Nanobody mutations against bacterial aldehyde-alcohol dehydrogenase

Target, bacterial aldehyde-alcohol dehydrogenase: MDMPKSLCAFGGLDAVTHALEAYVSVLASEFSDGQALQALKLLKENLPASYNEGSKNPVARERVHSAATIAGIAFANAFLGVCHSMAHKLGSQFHIPHGLANALLISNVIRYNANDNPTKQTAFSQYDRPQARRRYAEIADHLGLSAPGDRTAAKIEKLLAWLESLKAELGIPKSIREAGVQEADFLAHVDKLSEDAFDDQCTGANPRYPLISELKQILLDTYYGREYSEGQTTAKTEAVAAPKAEKKAKKSA

Starting nanobody, numbered sequentially along the chain: QVQLVESGGGVVQPGRSLRLSCAASGFQIRWNYMGWYRQAPGKQRELVASIDGLGGDTYYADSVKGRFTISRDNSKNTMYLQMNSLKPEDTAVYYCAKVKDGSYFLGEAVWGQGTQVTVSS

The two are predicted to dock like this:
Amino acid sequence: MDMPKSLCAFGGLDAVTHALEAYVSVLASEFSDGQALQALKLLKENLPASYNEGSKNPVARERVHSAATIAGIAFANAFLGVCHSMAHKLGSQFHIPHGLANALLISNVIRYNANDNPTKQTAFSQYDRPQARRRYAEIADHLGLSAPGDRTAAKIEKLLAWLESLKAELGIPKSIREAGVQEADFLAHVDKLSEDAFDDQCTGANPRYPLISELKQILLDTYYGREYSEGQTTAKTEAVAAPKAEKKAKKSA
Amino acid sequence: QVQLVESGGGVVQPGRSLRLSCAASGFQIRWNYMGWYRQAPGKQRELVASIDGLGGDTYYADSVKGRFTISRDNSKNTMYLQMNSLKPEDTAVYYCAKVKDGSYFLGEAVWGQGTQVTVSS
């Protein structure tokens, strides 16, 4: 029997997120870095063909399988991060396939982690020198997505563009809402999901030490198909909030 | 609470048709590899037809190809098996299943209770 497209897509995207998170993990090393980058290269080169051609392209299928194994070795040594922390809870609560949950979250997690000046939440020294922004740019370089002279921001946007193009080709919806999670159900659980994701073992390896409120913001943005941005909680539903009469906010705003 | 409930089984004469339904709750069939299996007395459970969550690709066992059609209605979260030109050898308990992605741990698959199909000659 041919491997189903859903198995290929979700397993392949899970491997992509394994490698992405392992590369930027606070536990990353020279050993795990090489494995993460090789896995990403193999997945970029082979996942679309494996998905579209199936058993008609056994080489692509074999290389995706190898890449998933290599990504697994990388994360066994470097662990993961908040993408997997949230995906575990999202999948458990709403019975979303694990690879689908990771694919829905990864772009906003990258936007969240790619910050050279995060609010410091701890005295732990591994957070004193944020490296995720530069390391995502290194991934873009390794995958051949960048051009000479690109600045870090442009490289990261090209990495995100590649990920979103891959997700679209593999039939991944743009949001948790489009994945079929009802709004009332999501909102009823989002606080607990955020708290449980904060407590997940993978969170400790994330390159940015999170607040529970920041994880909630990522979840809400991903539910409504919004891009995460610094500085504001977007807790409201996608429905337009009633316009507030203009009030003079207190100066601390 | 993930649950699958089959319906539509019965006793029919050879050459006739039945339509089985599998109503799913607690998860969405649109993202999952779903299948119809059957088990005749004294035999192992066998895959009859399946439908992929992505792309909607279908598979049919050789014994039913051209006679059975698997389909789904994602808005009703329901999978169907249209069984035409039924033969006595199609007699079995038919199960719908949510099959875990690439897992050899079939114990984590979700099964319905089964619905009896009897084709009497």
């Amino acid at each position: 029997m041919d491997m189903p497209k859903s198995l290929c897509a979700f397993g392949g995207l899970d491997a992509v997120t394994h490698a992405l998170e392992a590369y930027v993990s606070v536990l990353a090393s020279e050993f795990s870095d090489g494995q993460a980058l090789q896995a990403l290269k193999l997945l970029k080169e082979n996942l679309p063909a494996s998905y579209n051609e199936g058993s008609k392209n056994p080489v692509a299928r074999e290389r995706v399988h190898s890449a998933a194994t290599i990504a697994g070795i990388a994360f066994a040594n470097a662990f993961l991060g908040v993408c997997h922390s949230m995906a575990h809870k999202l999948g458990s609560q709403f019975h979303i396939p694990h690879g689908l949950a990771n694919a829905l979250l990864i772009s906003n997690v990258i936007r969240y982690n790619a910050n050279d000046n995060p609010t410091k939440q701890t005295a732990f020294s591994q957070y004193d020198r944020p490296q995720a922004r530069r390391r995502y740019a290194e991934i873009a370089d390794h995958l051949g997505l960048s051009a000479p002279g690109d600045r870090t921001a442009a490289k990261i946007e090209k990495l995100l563009a590649w990920l979103e193009s891959l997700k679209a080709e593999l039939g991944i919806p743009k949001s948790i809402r489009e994945a079929g999670v009802q709004e009332a159900d999501f909102l009823a659980h989002v606080d607990k999901l955020s708290e449980d994701a904060f407590d997940d073992q993978c969170t400790g390896a994330n390159p940015r030490y999170p607040l529970i409120s920041e994880l909630k913001q990522i979840l809400l943005d991903t539910y409504y198909g919004r891009e995460y941005s610094e500085g504001q909680t977007t807790a409201k539903t996608e429905a337009v909030a009633a316009p507030k009469a203009e009030k003079k906010a207190k100066k601390s705003a | 609470q993930v649950q699958l409930v089959e319906s539509g089984g019965g006793v029919v004469q050879p050459g006739r048709s039945l339509r089985l339904s599998c109503a799913a709750s607690g998860f969405q069939i649109r993202w999952n590899y779903m299948g119809w299996y059957r088990q005749a007395p004294g035999k192992q459970r066998e895959l009859v037809a399946s439908i992929d969550g992505l792309g909607g690709d279908t598979y049919y066992a050789d014994s039913v190809k051209g006679r059975f059609t698997i389909s789904r209605d994602n808005s009703k979260n329901t999978m169907y098996l249209q069984m035409n030109s039924l033969k006595p050898e199609d007699t079995a308990v038919y199960y719908c299943a949510k099959v875990k992605d690439g897992s050899y741990f079939l114990g984590e698959a979700v099964w319905g209770q089964g619905t009896q199909v009897t084709v009497s000659s």

All structures and binding changes here were predicted by a computational model, and none was measured.

1. R30->Y and Y33->V, both in CDR1, made predicted affinity fall sharply. In the starting design, R30 had grazed target E178 and Y33 had rested against target P4. The mutant could not be placed reliably on the target. Valine may have been too short to replace an aromatic ring against proline, but either mutation could have been responsible. The starting sequence remained the working design.

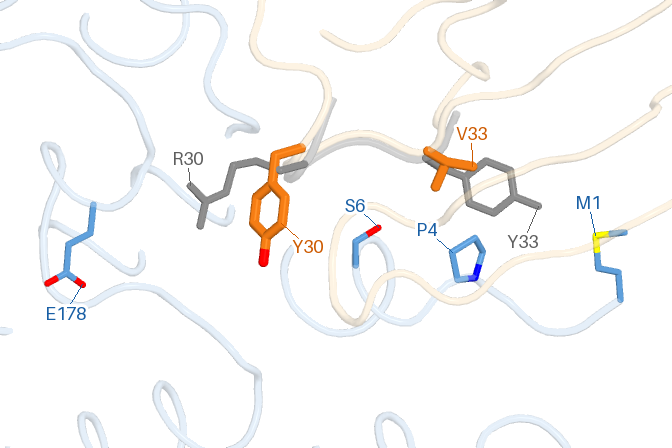
R30->Y and Y33->V are shown with old side chains in gray, new ones in orange, and target M1, P4, S6 and E178 in blue. The close-ups each come from a single predicted structure, whose polar contacts are dashed; the text counts only contacts that most of the models share.

2. With Y33->M in CDR1 and L54->K in CDR2, the nanobody came out far behind in the prediction. L54 had lain against target S6 and F10, and the mutant had no trustworthy binding pose. A charge beside the nonpolar ring of F10 was a plausible cause, as was losing the tyrosine against target P4. Neither mutation was kept.

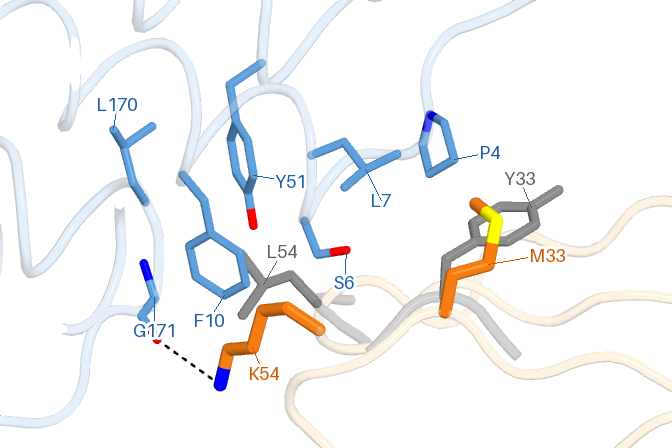
Y33->M and L54->K are shown with target residues including P4, S6, L7 and F10.

3. Combining L54->Y in CDR2 with L106->F in CDR3 made the nanobody much less likely to bind, by the model. Again no dependable complex emerged, and the pair was dropped. L106 had no consistent partner at this stage, so suspicion fell on the bulkier tyrosine crowding target S6 and F10, although it was not tested alone.

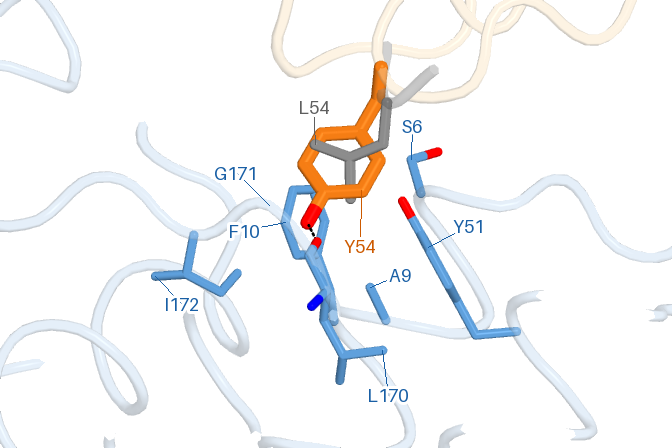
L54->Y is shown among target residues including S6, F10, Y51 and G171.

4. G26->P in CDR1 improved the modelled interface. Glycine had only brushed target F94 and H95, whereas proline settled against H95. Proline offers a small nonpolar ring and restricts the backbone, so it may have both added contact surface and steadied the start of the loop. This mutant became the working design.

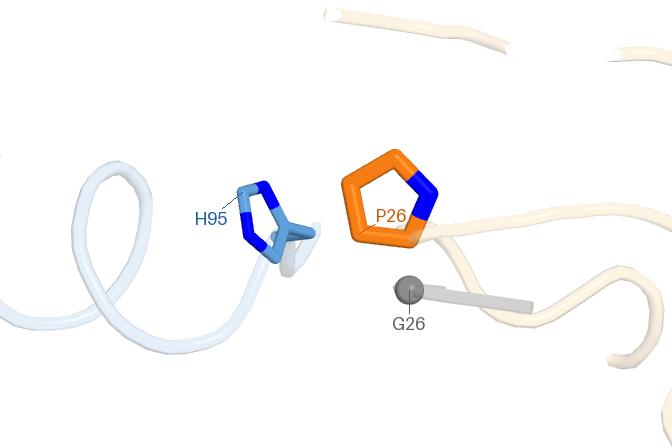
G26->P is shown beside target H95.

5. After R30->D in CDR1, predicted affinity fell steeply. Arginine had lightly touched target E178, A179 and G180, while aspartate held no lasting contact. Nanobody Q28 also shifted its hydrogen bond from the backbone of target A179 to that of G180. The charge reversal probably turned a loose attraction to E178 into repulsion. R30 stayed.

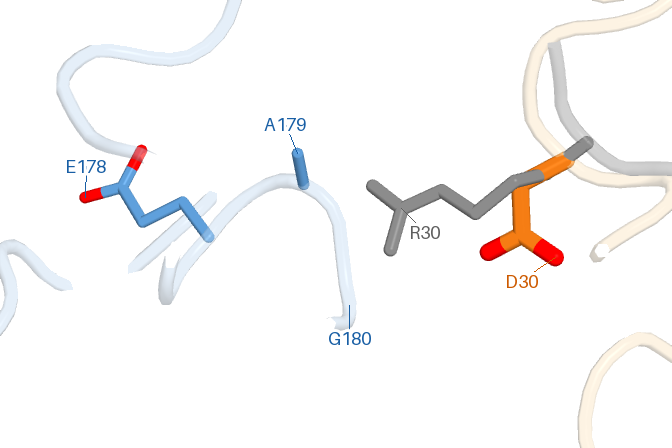
R30->D is shown with target E178, A179 and G180.

6. G53->N in CDR2 came out far behind the working design in the prediction. Glycine had skimmed target S6, and asparagine found no regular partner. That small difference hardly explained the drop. Perhaps the turn between nanobody D52 and L54 needed glycine's small size or backbone freedom. The mutation was discarded.

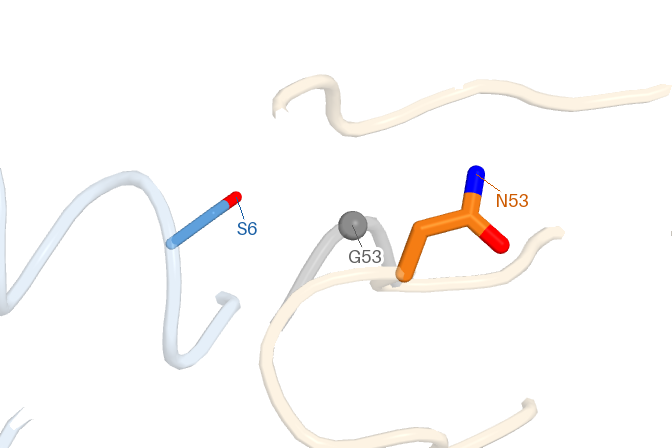
G53->N is shown next to target S6.

7. With D52->E in CDR2, the modelled interface deteriorated badly. Aspartate had hydrogen-bonded to the backbone of target K5 and S6 and to the S6 side chain. Glutamate preserved the packing against target P4 and K5 but lost the S6 backbone bond, and nanobody Q28 lost its bond to target A179. Since the charge was unchanged, the extra methylene likely upset a close geometric fit. D52 was retained.

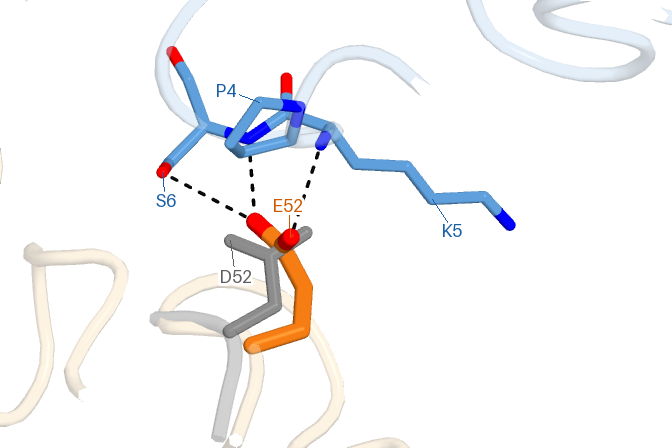
D52->E is shown with target P4, K5 and S6.

8. F27->N in CDR1 left the nanobody less likely to bind, by the model. Asparagine made fuller contact with target H95 than phenylalanine had, but neighbouring Q28 lost both its bond to the target A179 backbone and its packing against G180. Phenylalanine may have supported the loop's shape from within, and it stayed in place.

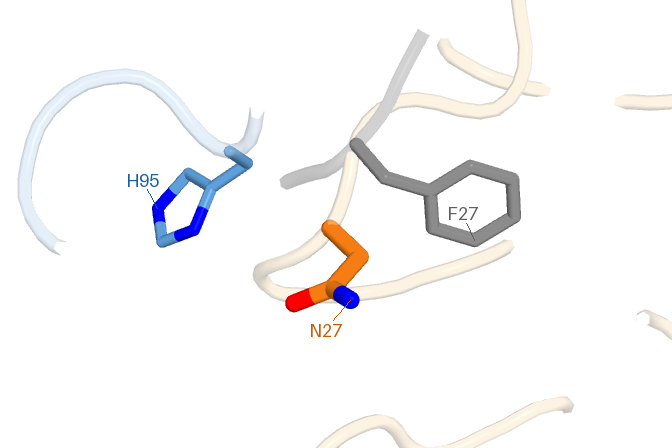
F27->N is shown near target H95.

9. Predicted affinity was essentially unchanged by G56->D in CDR2. Neither residue engaged the target consistently, which suggested that this spot could accept a charged side chain without gaining from it. The working design kept glycine.

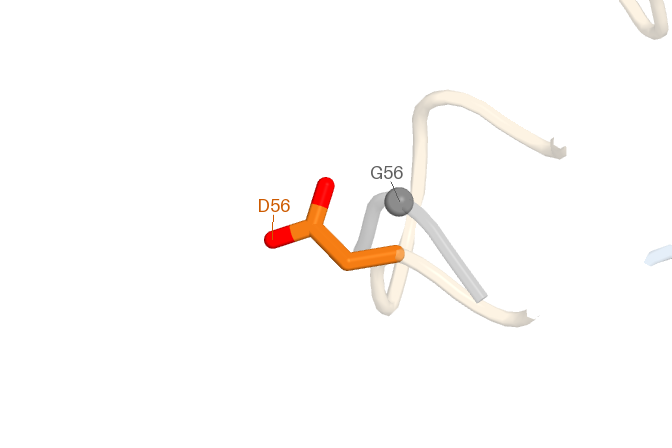
G56->D is shown with no target residue close enough to be drawn.

10. K100->S in CDR3 came out about level in the prediction. Lysine had made no stable contact, and serine only just reached target L7. The long, positive side chain seemed to contribute little to the interface. The mutation was not carried forward.

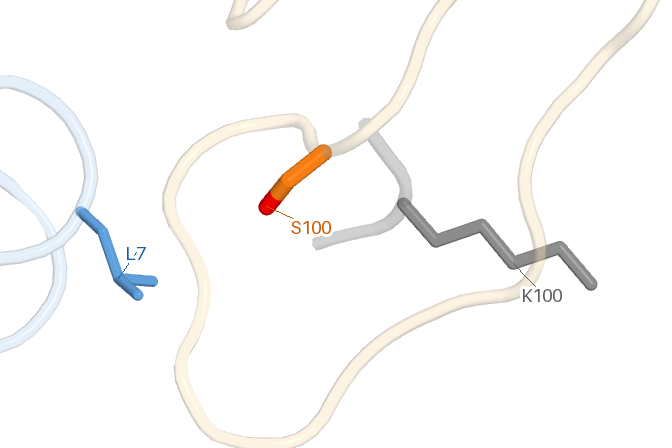
K100->S is shown with target L7.

11. N32->S in CDR1 left the nanobody about as likely to bind, by the model. Asparagine's faint contacts with target S6 and P97 disappeared with the shorter serine, apparently at little cost. The working design remained as it was.

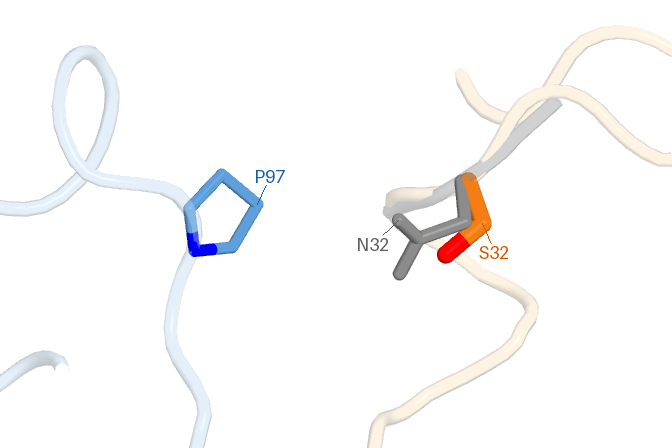
N32->S is shown alongside target P97.

12. When N32->F in CDR1 was paired with G53->E in CDR2, predicted affinity fell. Phenylalanine packed against target I96 and P97, a nonpolar patch suited to its ring, while glutamate lost glycine's light touch on target S6. Elsewhere, nanobody D101 gained a hydrogen bond to the target H98 backbone, and nanobody Y104 met target L7. However, target K5 lost its packing with nanobody D52 and its salt bridge with nanobody D57. As with G53->N, replacing glycine may have disturbed CDR2, though the two mutations' effects could not be separated. Both were dropped.

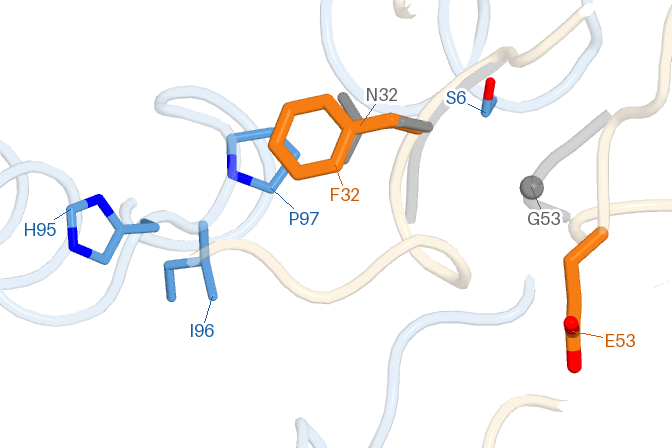
N32->F and G53->E are shown with target S6, H95, I96 and P97.

13. F105->Y and A109->F, both in CDR3, came out ahead in the prediction. F105 had lacked a steady partner, but tyrosine lay against target M3 and hydrogen-bonded to its backbone. Position 109 had no persistent contact before or after, and nanobody D52 stopped packing against target K5. Tyrosine's added hydroxyl offered a plausible explanation, although F109 could have helped indirectly. Both mutations entered the working design.

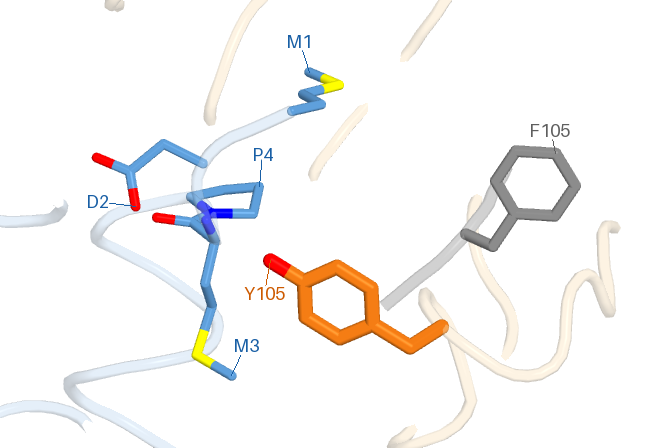
F105->Y is shown with the old nanobody laid onto the new pose, beside target M1, D2, M3 and P4.

14. With G55->S in CDR2, predicted affinity rose. Glycine had made no regular contact, whereas serine rested against target K5. Nanobody L54 also reached target G171, while nanobody D52 gave up its packing against target P4. A small polar side chain probably added surface beside the lysine without crowding the loop. This mutant became the working design.

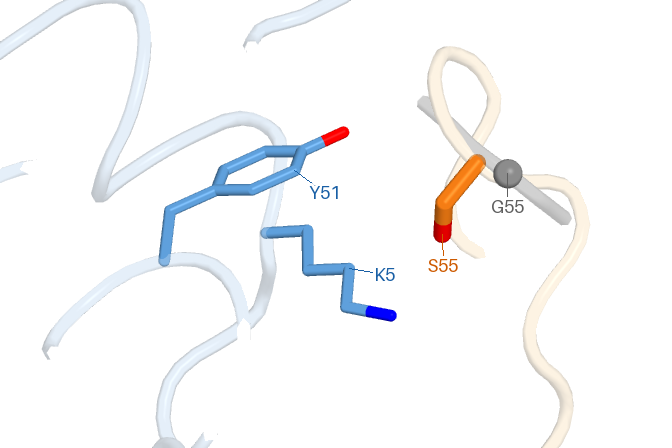
G55->S is shown with target K5 and Y51.

15. P26->G together with Y33->F, both in CDR1, made the modelled interface deteriorate. Glycine replaced proline's packing against target H95 with a hydrogen bond from its own backbone. Phenylalanine kept the contact with target P4 and added M1, but nanobody D52 lost its bond to the target K5 backbone. Undoing the earlier proline gain likely contributed, while the effect of removing the tyrosine hydroxyl remained uncertain. Neither mutation was adopted.

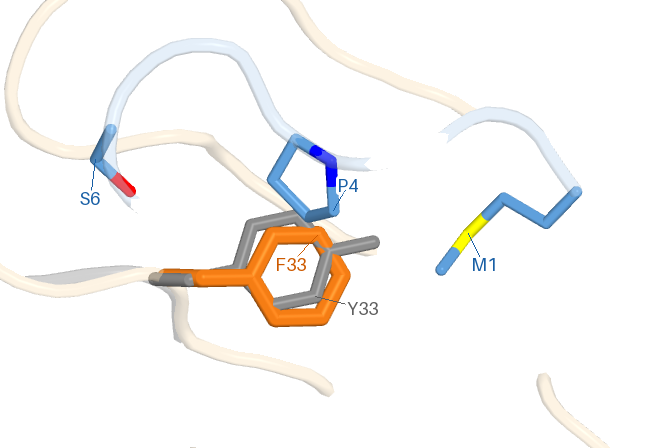
Y33->F is shown with target M1, P4 and S6.

The best design was mutant 14, which carried G26->P, G55->S, F105->Y and A109->F and came out far ahead of the start in the prediction.

Its sequence: QVQLVESGGGVVQPGRSLRLSCAASPFQIRWNYMGWYRQAPGKQRELVASIDGLSGDTYYADSVKGRFTISRDNSKNTMYLQMNSLKPEDTAVYYCAKVKDGSYYLGEFVWGQGTQVTVSS

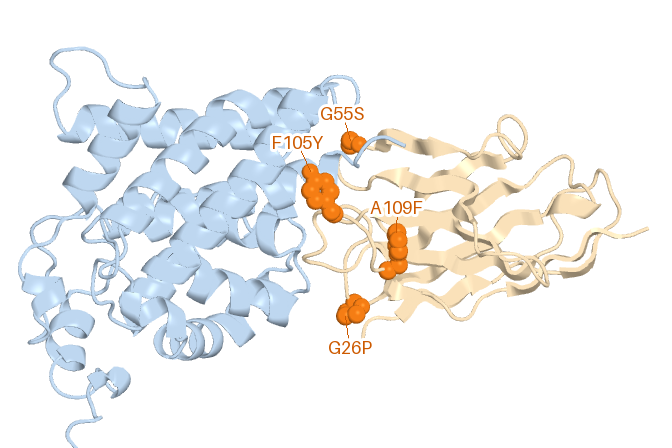
The whole final complex is shown with the target in pale blue, the nanobody in pale orange, and side chains that differ from the start as orange spheres.

For CDR1, the predictions favored rings against the target's largely nonpolar surfaces. In the confidently modelled final complex, nanobody W31, which was never mutated, spanned target F10, P97, L100, P173 and A179, and joined nanobody Q28 in hydrogen-bonding to the A179 backbone. Proline at 26 lay against target H95, and tyrosine at 33 against target P4.

For CDR2, they favored a close fit around target K5 and S6: a short aspartate at 52 for hydrogen bonds, glycine at 53, a small serine at 55, and an acidic residue at 57 for the salt bridge. Leucine at 54 supplied nonpolar contact with target F10 and G171. In CDR3, nanobody V99 and L106 covered target L7, and nanobody Y104 met target G11. Tyrosine at 105, favored together with F109, ended up packing and hydrogen-bonding with target H65 rather than M3, so its exact partner was less certain.

The predictions argued against aspartate at nanobody position 30, a longer acid at 52, a side chain at 53, and asparagine in place of F27. Replacements of Y33 or L54 also fared poorly, though these were only tested in pairs. The substitutions tried singly at 32, 56 and 100 were tolerated but brought no predicted gain.